Substitutions in a nanobody against a bacterial S4 domain protein

The target is a bacterial RNA-binding S4 domain-containing protein.

Target sequence: MDEFTITGDYIELDKLLKAARLCGTGGEARIVISEGLVTVNGETELRLRRKVLPGMAVCYDGQTLTVR

Starting nanobody sequence: QVQLVESGGGLVQAGGSLRLSCAASGRTSSINSMGWFRQAQGKEREFVATINFILGKTYYTNSVKGRFTISRDDATNTVYLQMNSLKPEDTAIYYCAALKIRPSPDDDYYDREYYWGQGTQVTVSS

Structure prediction before any mutation:
Amino acid sequence: MDEFTITGDYIELDKLLKAARLCGTGGEARIVISEGLVTVNGETELRLRRKVLPGMAVCYDGQTLTVR
Amino acid sequence: QVQLVESGGGLVQAGGSLRLSCAASGRTSSINSMGWFRQAQGKEREFVATINFILGKTYYTNSVKGRFTISRDDATNTVYLQMNSLKPEDTAIYYCAALKIRPSPDDDYYDREYYWGQGTQVTVSS
């Protein structure tokens, strides 16, 4: 999965992981973020509600997702 | 509150195998995950593998995928790292880590608390 399109100005990181089906639930998303398993633009992100804007790349579990 | 005891390190020739063990004791009921990090001389400590007890999922750094397997003994709070097809670049001190995660008053993140073992040396010779 390479791209994820949003309709607003941004999406929060935990919601992104669920919406892109990288995580099955919001609870799962919050756990994997808190474990330091998710990066935003190559840097580990621990904030559950990190604002992810178009053009940012999110990596988790070997998959990279670019937000548009 | 949590003590971690590692074992299984040593010297091995390239292509060989080692199995690391980490036994957790103390207040272990709320441990979220356990795993392994390593630190080669002159480098920063890096993530190797983790097993999440809540999700039942395993995660690996790319350089060890297909060669290393992390597992848990369900009867104990012991995790293992089976290291196969070892290479000289796997030489490092391997640290067991346990992570507790809990909600915090700040709804933007969970509180995180790591517990670390003393480390066990793995040396892979050619």

Nothing here is measured in a lab: all structures and outcomes are computed predictions.

1. The first variant changes binder Ile101 to Val and Arg112 to Met, both in CDR3, and is predicted to bind far more loosely than the starting design. Originally, Ile101 rests against Ser34 and Glu35 on a target helix, while Arg112 hydrogen bonds to the backbone of target Ser34 and lies against target Leu46. Val has less reach, and the Met side chain cannot donate that hydrogen bond. Either could matter, but the variant has no reliable pose to inspect. The starting design remains the current lead.

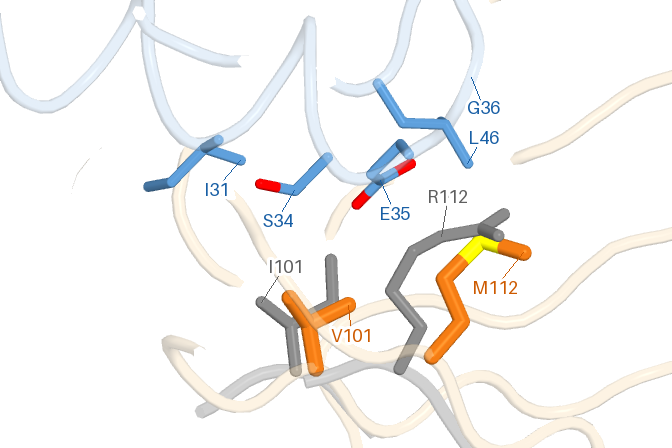
Arg112 to Met and Ile101 to Val are laid onto the earlier pose, with old side chains gray, new ones orange and target residues, including Ser34, Glu35 and Leu46, blue. Throughout, dashed lines are the polar contacts of just the one model drawn; the text goes by what most predictions agree on, which may be fewer bonds.

2. With binder Leu55 to Asn and Ile101 to Ser, predicted binding worsens sharply. Leu55, in CDR2, normally covers Glu28 and Ile31 on the target helix, and Ile101 sits farther along it. Both substitutions put polar groups where hydrocarbon meets the target, which may undermine the packing, although the new contacts cannot be modelled with confidence.

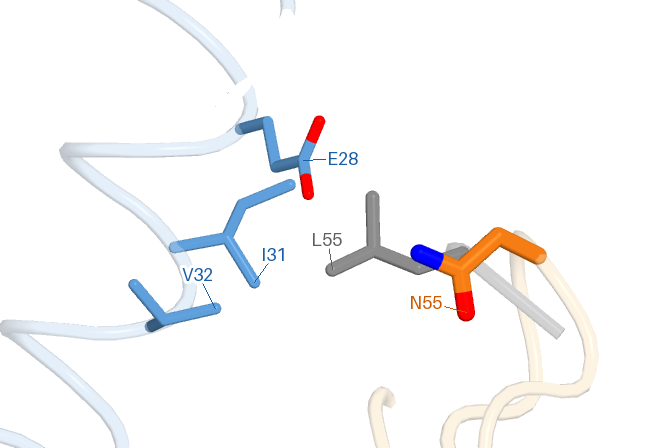
Leu55 to Asn is overlaid on the earlier pose beside target Glu28, Ile31 and Val32.

3. Next is binder Tyr109 to Leu with Arg112 to Gln, and versus the current lead this variant is expected to bind much more weakly. Tyr109, in CDR3, only grazes target Leu46 and Leu48, so it has little contact to lose. Suspicion falls more on Gln112, which can donate hydrogen bonds but lacks the length and charge of Arg. With paired substitutions and no dependable pose, that is only an inference.

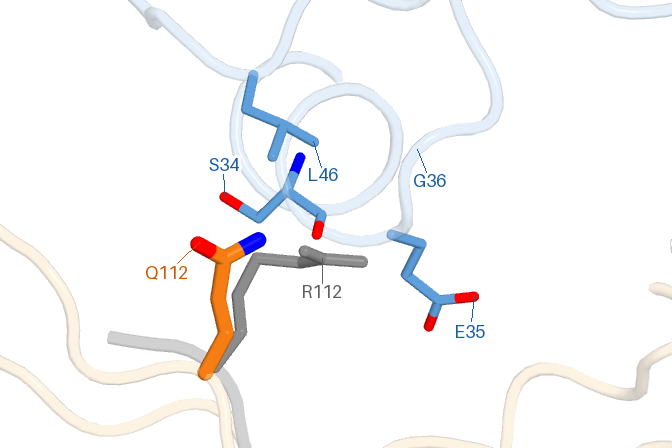
Arg112 to Gln is placed on the earlier pose near target Ser34, Glu35 and Leu46.

4. Under binder Leu55 to Ile and Arg112 to Lys, computed binding is severely impaired. Both look conservative, yet the placement of the nanobody becomes uncertain. Ile branches closer to the backbone than Leu and may fit differently over target Glu28 and Ile31. Lys keeps the positive charge but lacks the flat guanidinium group that Arg offers to the backbone of target Ser34. Staying within a chemical class is not enough for this pair.

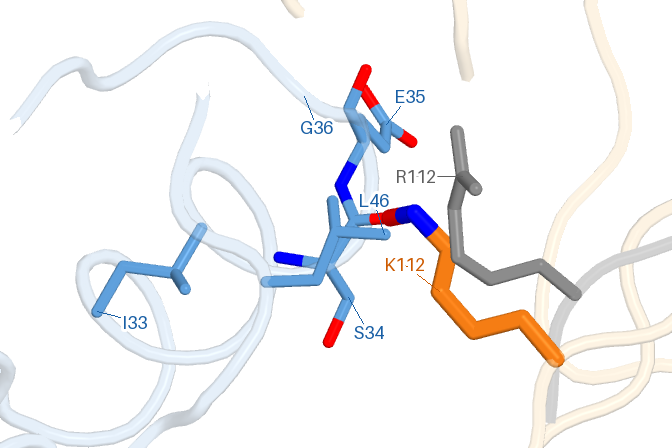
Arg112 to Lys is shown with target Ile33, Ser34, Glu35, Gly36 and Leu46.

5. For binder Asn52 to Ser and Arg112 to Pro, the predicted outcome is a large loss against the current lead. Asn52, in CDR2, hydrogen bonds to target Glu35, and the shorter Ser may not reach it. Pro cannot replace the bond from Arg112 to target Ser34, and it also restricts the loop backbone. No trustworthy pose emerges to separate these effects.

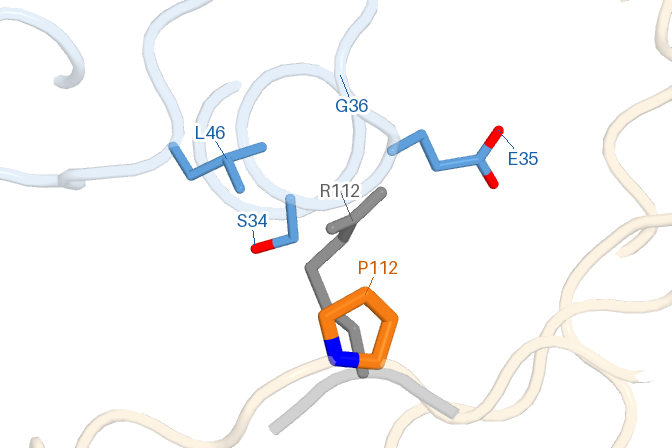
Arg112 to Pro is superimposed on the earlier pose by target Ser34, Glu35 and Leu46.

6. Changing binder Leu55 to Glu and Ile101 to Asn gives a nanobody modelled as far looser than the current lead. Its contacts are unresolved, but in the earlier arrangement Glu55 would face target Glu28, where like charges should repel. Asn101 would also offer less nonpolar surface to target Ser34 and Glu35. The starting design stays in place.

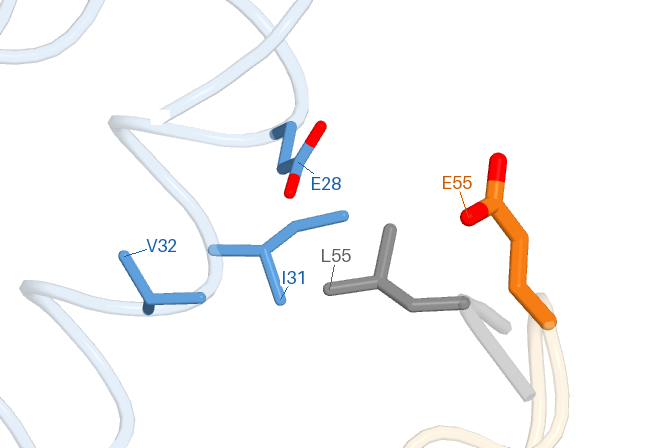
Leu55 to Glu is laid onto the earlier pose next to target Glu28, Ile31 and Val32.

7. With binder Ile101 to Phe and Tyr109 to Val, predicted binding improves. Phe101 keeps the contact with target Ser34 and Glu35, and Val109 settles against target Arg47, whereas Tyr only skimmed Leu46 and Leu48. Elsewhere, binder Thr50 gains a hydrogen bond to target Glu35, binder Asp108 loses its salt bridge with target Arg47, and binder Tyr110 leaves target Arg30. A broad ring on the helix or a compact side chain by the target loop could explain the gain, but neither is tested alone. Both are carried forward in the current lead.

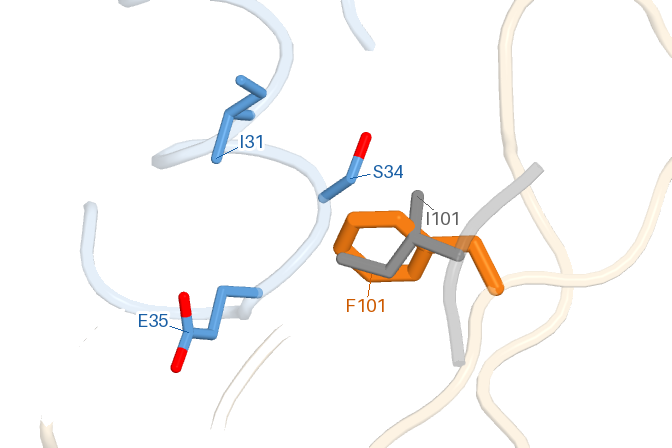
Ile101 to Phe appears with target Ile31, Ser34 and Glu35.

8. Binder Asn52 to Ile, set against the current lead, is predicted to bind tighter. Asn hydrogen bonds to target Glu35, while Ile instead presses against both Ile31 and Glu35. The bond from binder Thr50 to target Glu35 also goes, and binder Ile54 eases away from target Ile31. Covering Ile31 and the hydrocarbon stem of Glu35 seems to be worth more than those polar contacts, perhaps because binder Ser33 still gives the carboxylate a partner. This variant becomes the current lead.

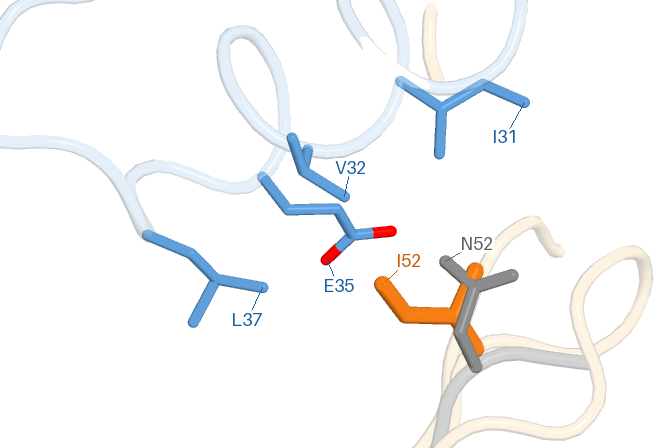
Asn52 to Ile is shown among target Ile31, Val32, Glu35 and Leu37.

9. Under binder Leu99 to Ala and Phe101 to Met, both in CDR3, modelled binding is badly impaired. Leu99 leans on target Glu35, which Ala hardly reaches, and Met101 keeps Glu35 but loses target Ser34. Binder Tyr110 and Arg112 pick up packing against Ser34, while binder Asp108 drops a hydrogen bond to the backbone of target Leu48. Thinner coverage of the helix by positions 99 and 101 is a plausible cause, and the pair is discarded.

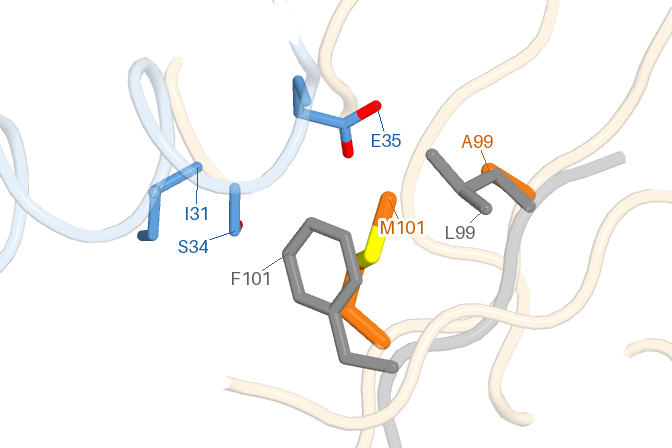
Phe101 to Met and Leu99 to Ala are drawn with target Ile31, Ser34 and Glu35.

10. The computed outcome for binder Ile54 to Gly and Asp108 to Thr is a heavy loss. In the current lead, Asp108 in CDR3 lies against target Arg47 and Arg49, again forms a salt bridge with Arg47, and hydrogen bonds to the backbone of Leu48 and Arg49. Thr retains only a faint touch on Arg49. In CDR2, Ile54 merely brushes target Ile31, and Gly makes no lasting contact. The lost Asp108 network looks the likelier cause, though Gly could also make CDR2 too flexible.

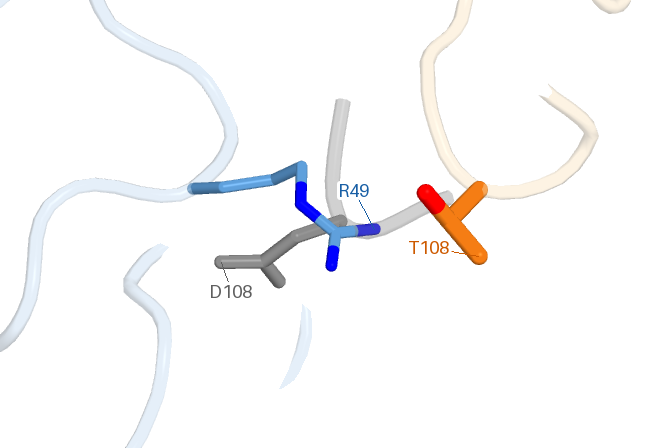
Asp108 to Thr is shown near target Arg49, with the old binder laid onto the new pose.

11. Binder Asp107 to Phe with Val109 to Met, both in CDR3, is predicted to be on par with the current lead. Phe107 gives up a salt bridge with target Arg49 and only skims Leu48 and Arg49. The longer Met109 keeps target Arg47 and adds Leu46. Either the salt bridge contributes little or the extra packing offsets its loss. Neither substitution is kept.

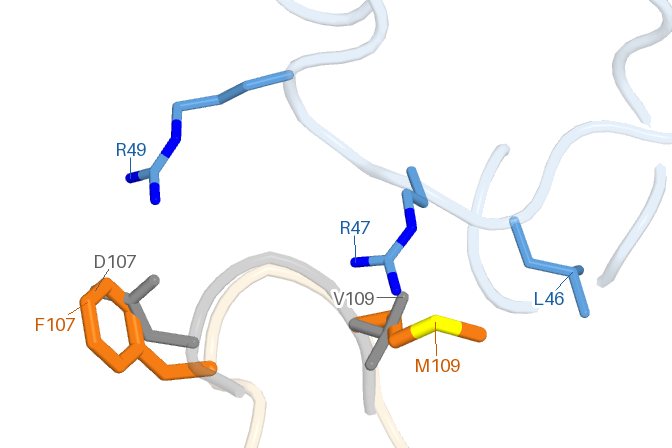
Val109 to Met and Asp107 to Phe appear beside target Leu46, Arg47 and Arg49.

12. With binder Ile52 to Glu and Asp106 to Ala, expected binding worsens greatly. Glu52 loses the packing on target Glu35 and scarcely meets Ile31, while Ala106, in CDR3, forfeits a salt bridge with target Arg47. The nanobody also shifts: its Ser33 trades the hydrogen bond to target Glu35 for contact with Ile31, and its Leu55 comes off the helix. New contacts from binder Phe47 to target Glu35 and binder Lys57 to target Glu28 do not make up the difference. Repulsion between Glu52 and the acidic helix may drive the shift, though the missing salt bridge could contribute.

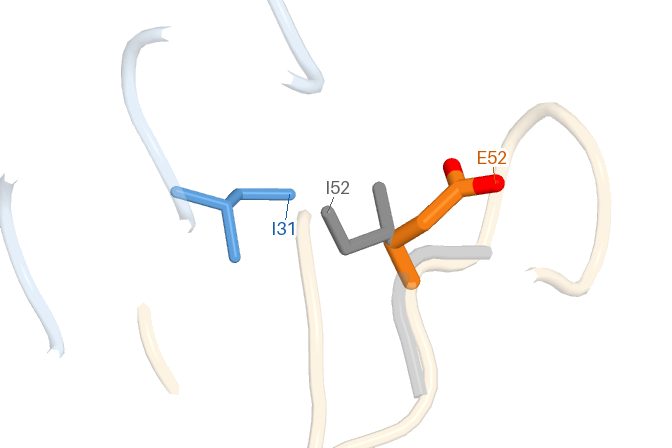
Ile52 to Glu is shown by target Ile31, with the old binder overlaid on the new pose.

13. Binder Lys100 to Val and the current lead are predicted to bind about equally. Although this CDR3 position lies between Leu99 and Phe101, neither Lys nor Val makes sustained contact with the target, which probably explains the tolerance. Lys100 stays.

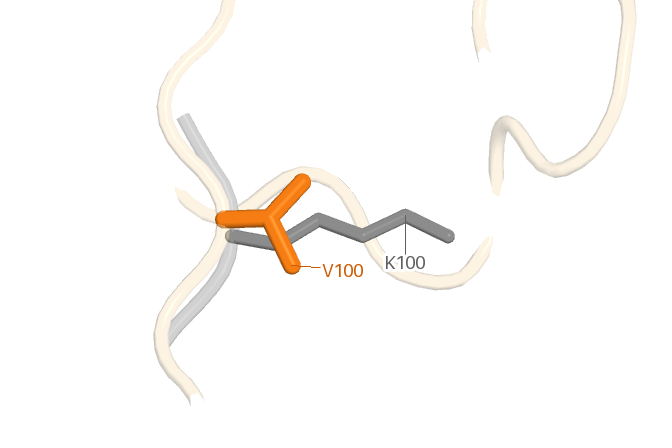
Lys100 to Val is shown with no target residue close enough to draw.

14. Under binder Asp106 to Gln and Arg112 to Tyr, predicted binding is strongly impaired. Neutral Gln cannot preserve the salt bridge with target Arg47, and a rigid Tyr ring is unlikely to copy the way Arg lies along target Leu46 and bonds to the Ser34 backbone. The variant cannot be placed reliably, so both explanations rest on the old contacts.

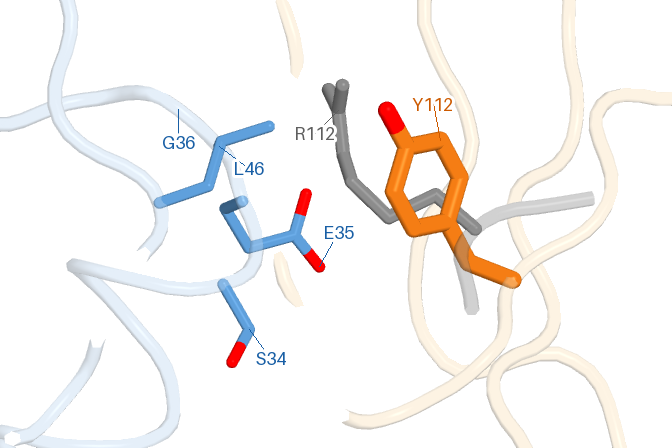
Arg112 to Tyr is laid onto the earlier pose near target Ser34, Glu35 and Leu46.

15. For binder Asp108 to Gln alone, the modelled outcome against the current lead is a wash. Gln gives up the whole Asp108 network with target Arg47, Leu48 and Arg49, keeping just a light touch on Leu48. Its neighbors adjust, however. Binder Asp107 takes over the main-chain hydrogen bond with target Leu48 and swaps its Arg49 salt bridge for packing, while binder Val109 moves from target Arg47 to Ser34. This apparent compensation is not seen with Thr108 and Gly54 in variant 10, and it suggests that even a well-connected residue can be replaceable. The current lead keeps Asp108.

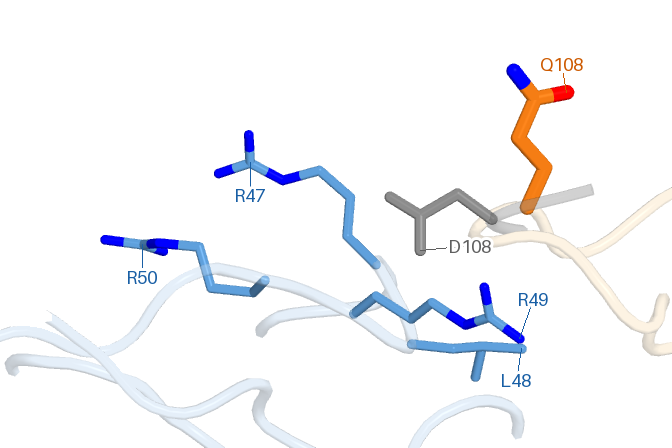
Asp108 to Gln is drawn with target Arg47, Leu48, Arg49 and Arg50.

16. Binder Ile54 to Tyr with Arg112 to Pro is computed to be far looser than the current lead. Ile54 has only marginal contact with target Ile31, though a bulky Tyr might crowd that spot. Pro again removes the side chain that reaches target Ser34 and Leu46, and no convincing pose results. The parallel with variant 5 points toward position 112 without isolating it.

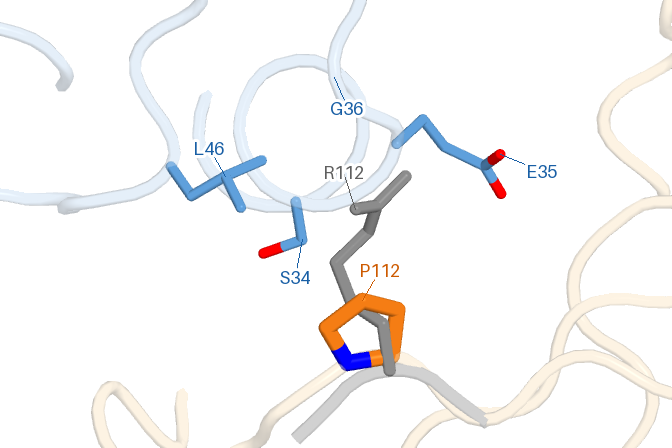
Arg112 to Pro is overlaid on the earlier pose with target Ser34, Glu35, Gly36 and Leu46.

17. With binder Phe101 to Leu and Asp107 to Pro, predicted binding improves. Leu101 still covers target Ser34 and Glu35, so that contact does not require an aromatic ring. Pro107 loses the salt bridge with target Arg49 and only grazes Leu48, but binder Tyr110 now nestles against target Ser34 and Leu48. Pro may steady CDR3 in a useful shape, or Leu may leave more room for Tyr110, and the pair cannot be disentangled. Both substitutions are kept.

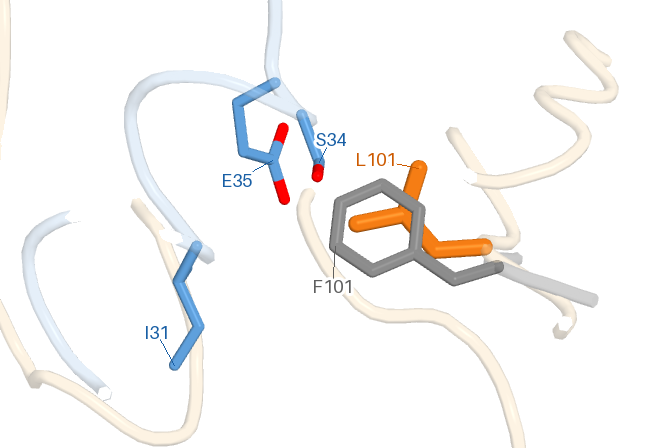
Phe101 to Leu appears with target Ile31, Ser34 and Glu35.

Variant 17 is the best design overall, with a confidently modelled interface and much better predicted binding than the start. Relative to the starting nanobody, it carries Asn52 to Ile, Ile101 to Leu, Asp107 to Pro and Tyr109 to Val.

Final sequence: QVQLVESGGGLVQAGGSLRLSCAASGRTSSINSMGWFRQAQGKEREFVATIIFILGKTYYTNSVKGRFTISRDDATNTVYLQMNSLKPEDTAIYYCAALKLRPSPDPDVYDREYYWGQGTQVTVSS

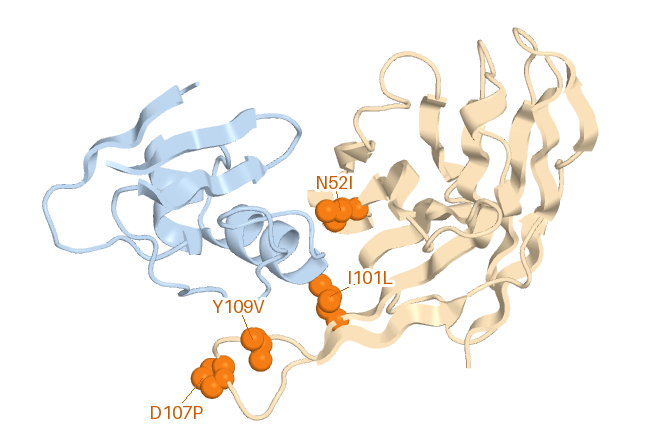
The final complex is shown with the target pale blue, the binder pale orange and the side chains that differ from the start as orange spheres.

The predictions favor a binder that covers the target helix from Glu28 to Glu35 with sizeable hydrophobic side chains: Ile at 52, Leu at 55 and 99, and Leu or Phe at 101. Ile52 has the cleanest support, since it helps as a lone substitution. Around this patch, binder Ser33 hydrogen bonds to target Glu35, binder Lys57 pairs with target Glu28, and binder Tyr59 lies against target Leu37, Tyr60 and Asp61, though no variant tests these positions.

At the basic target loop from Leu46 to Arg49, the favored design uses acidic Asp106 and Asp108, backbone hydrogen bonds, and packing from Val109 and Tyr110. There is some latitude here, as binder position 107 can do without its charge and 108 accepts Gln. Binder Arg112, which links the end of the helix to target Leu46, is best kept: every variant replacing it fares far worse, even with Lys, although each also carries a second substitution. With the same caveat about pairs, the predictions argue against acidic residues at 52 or 55, small or polar residues at 101, and trimming Leu99 to Ala.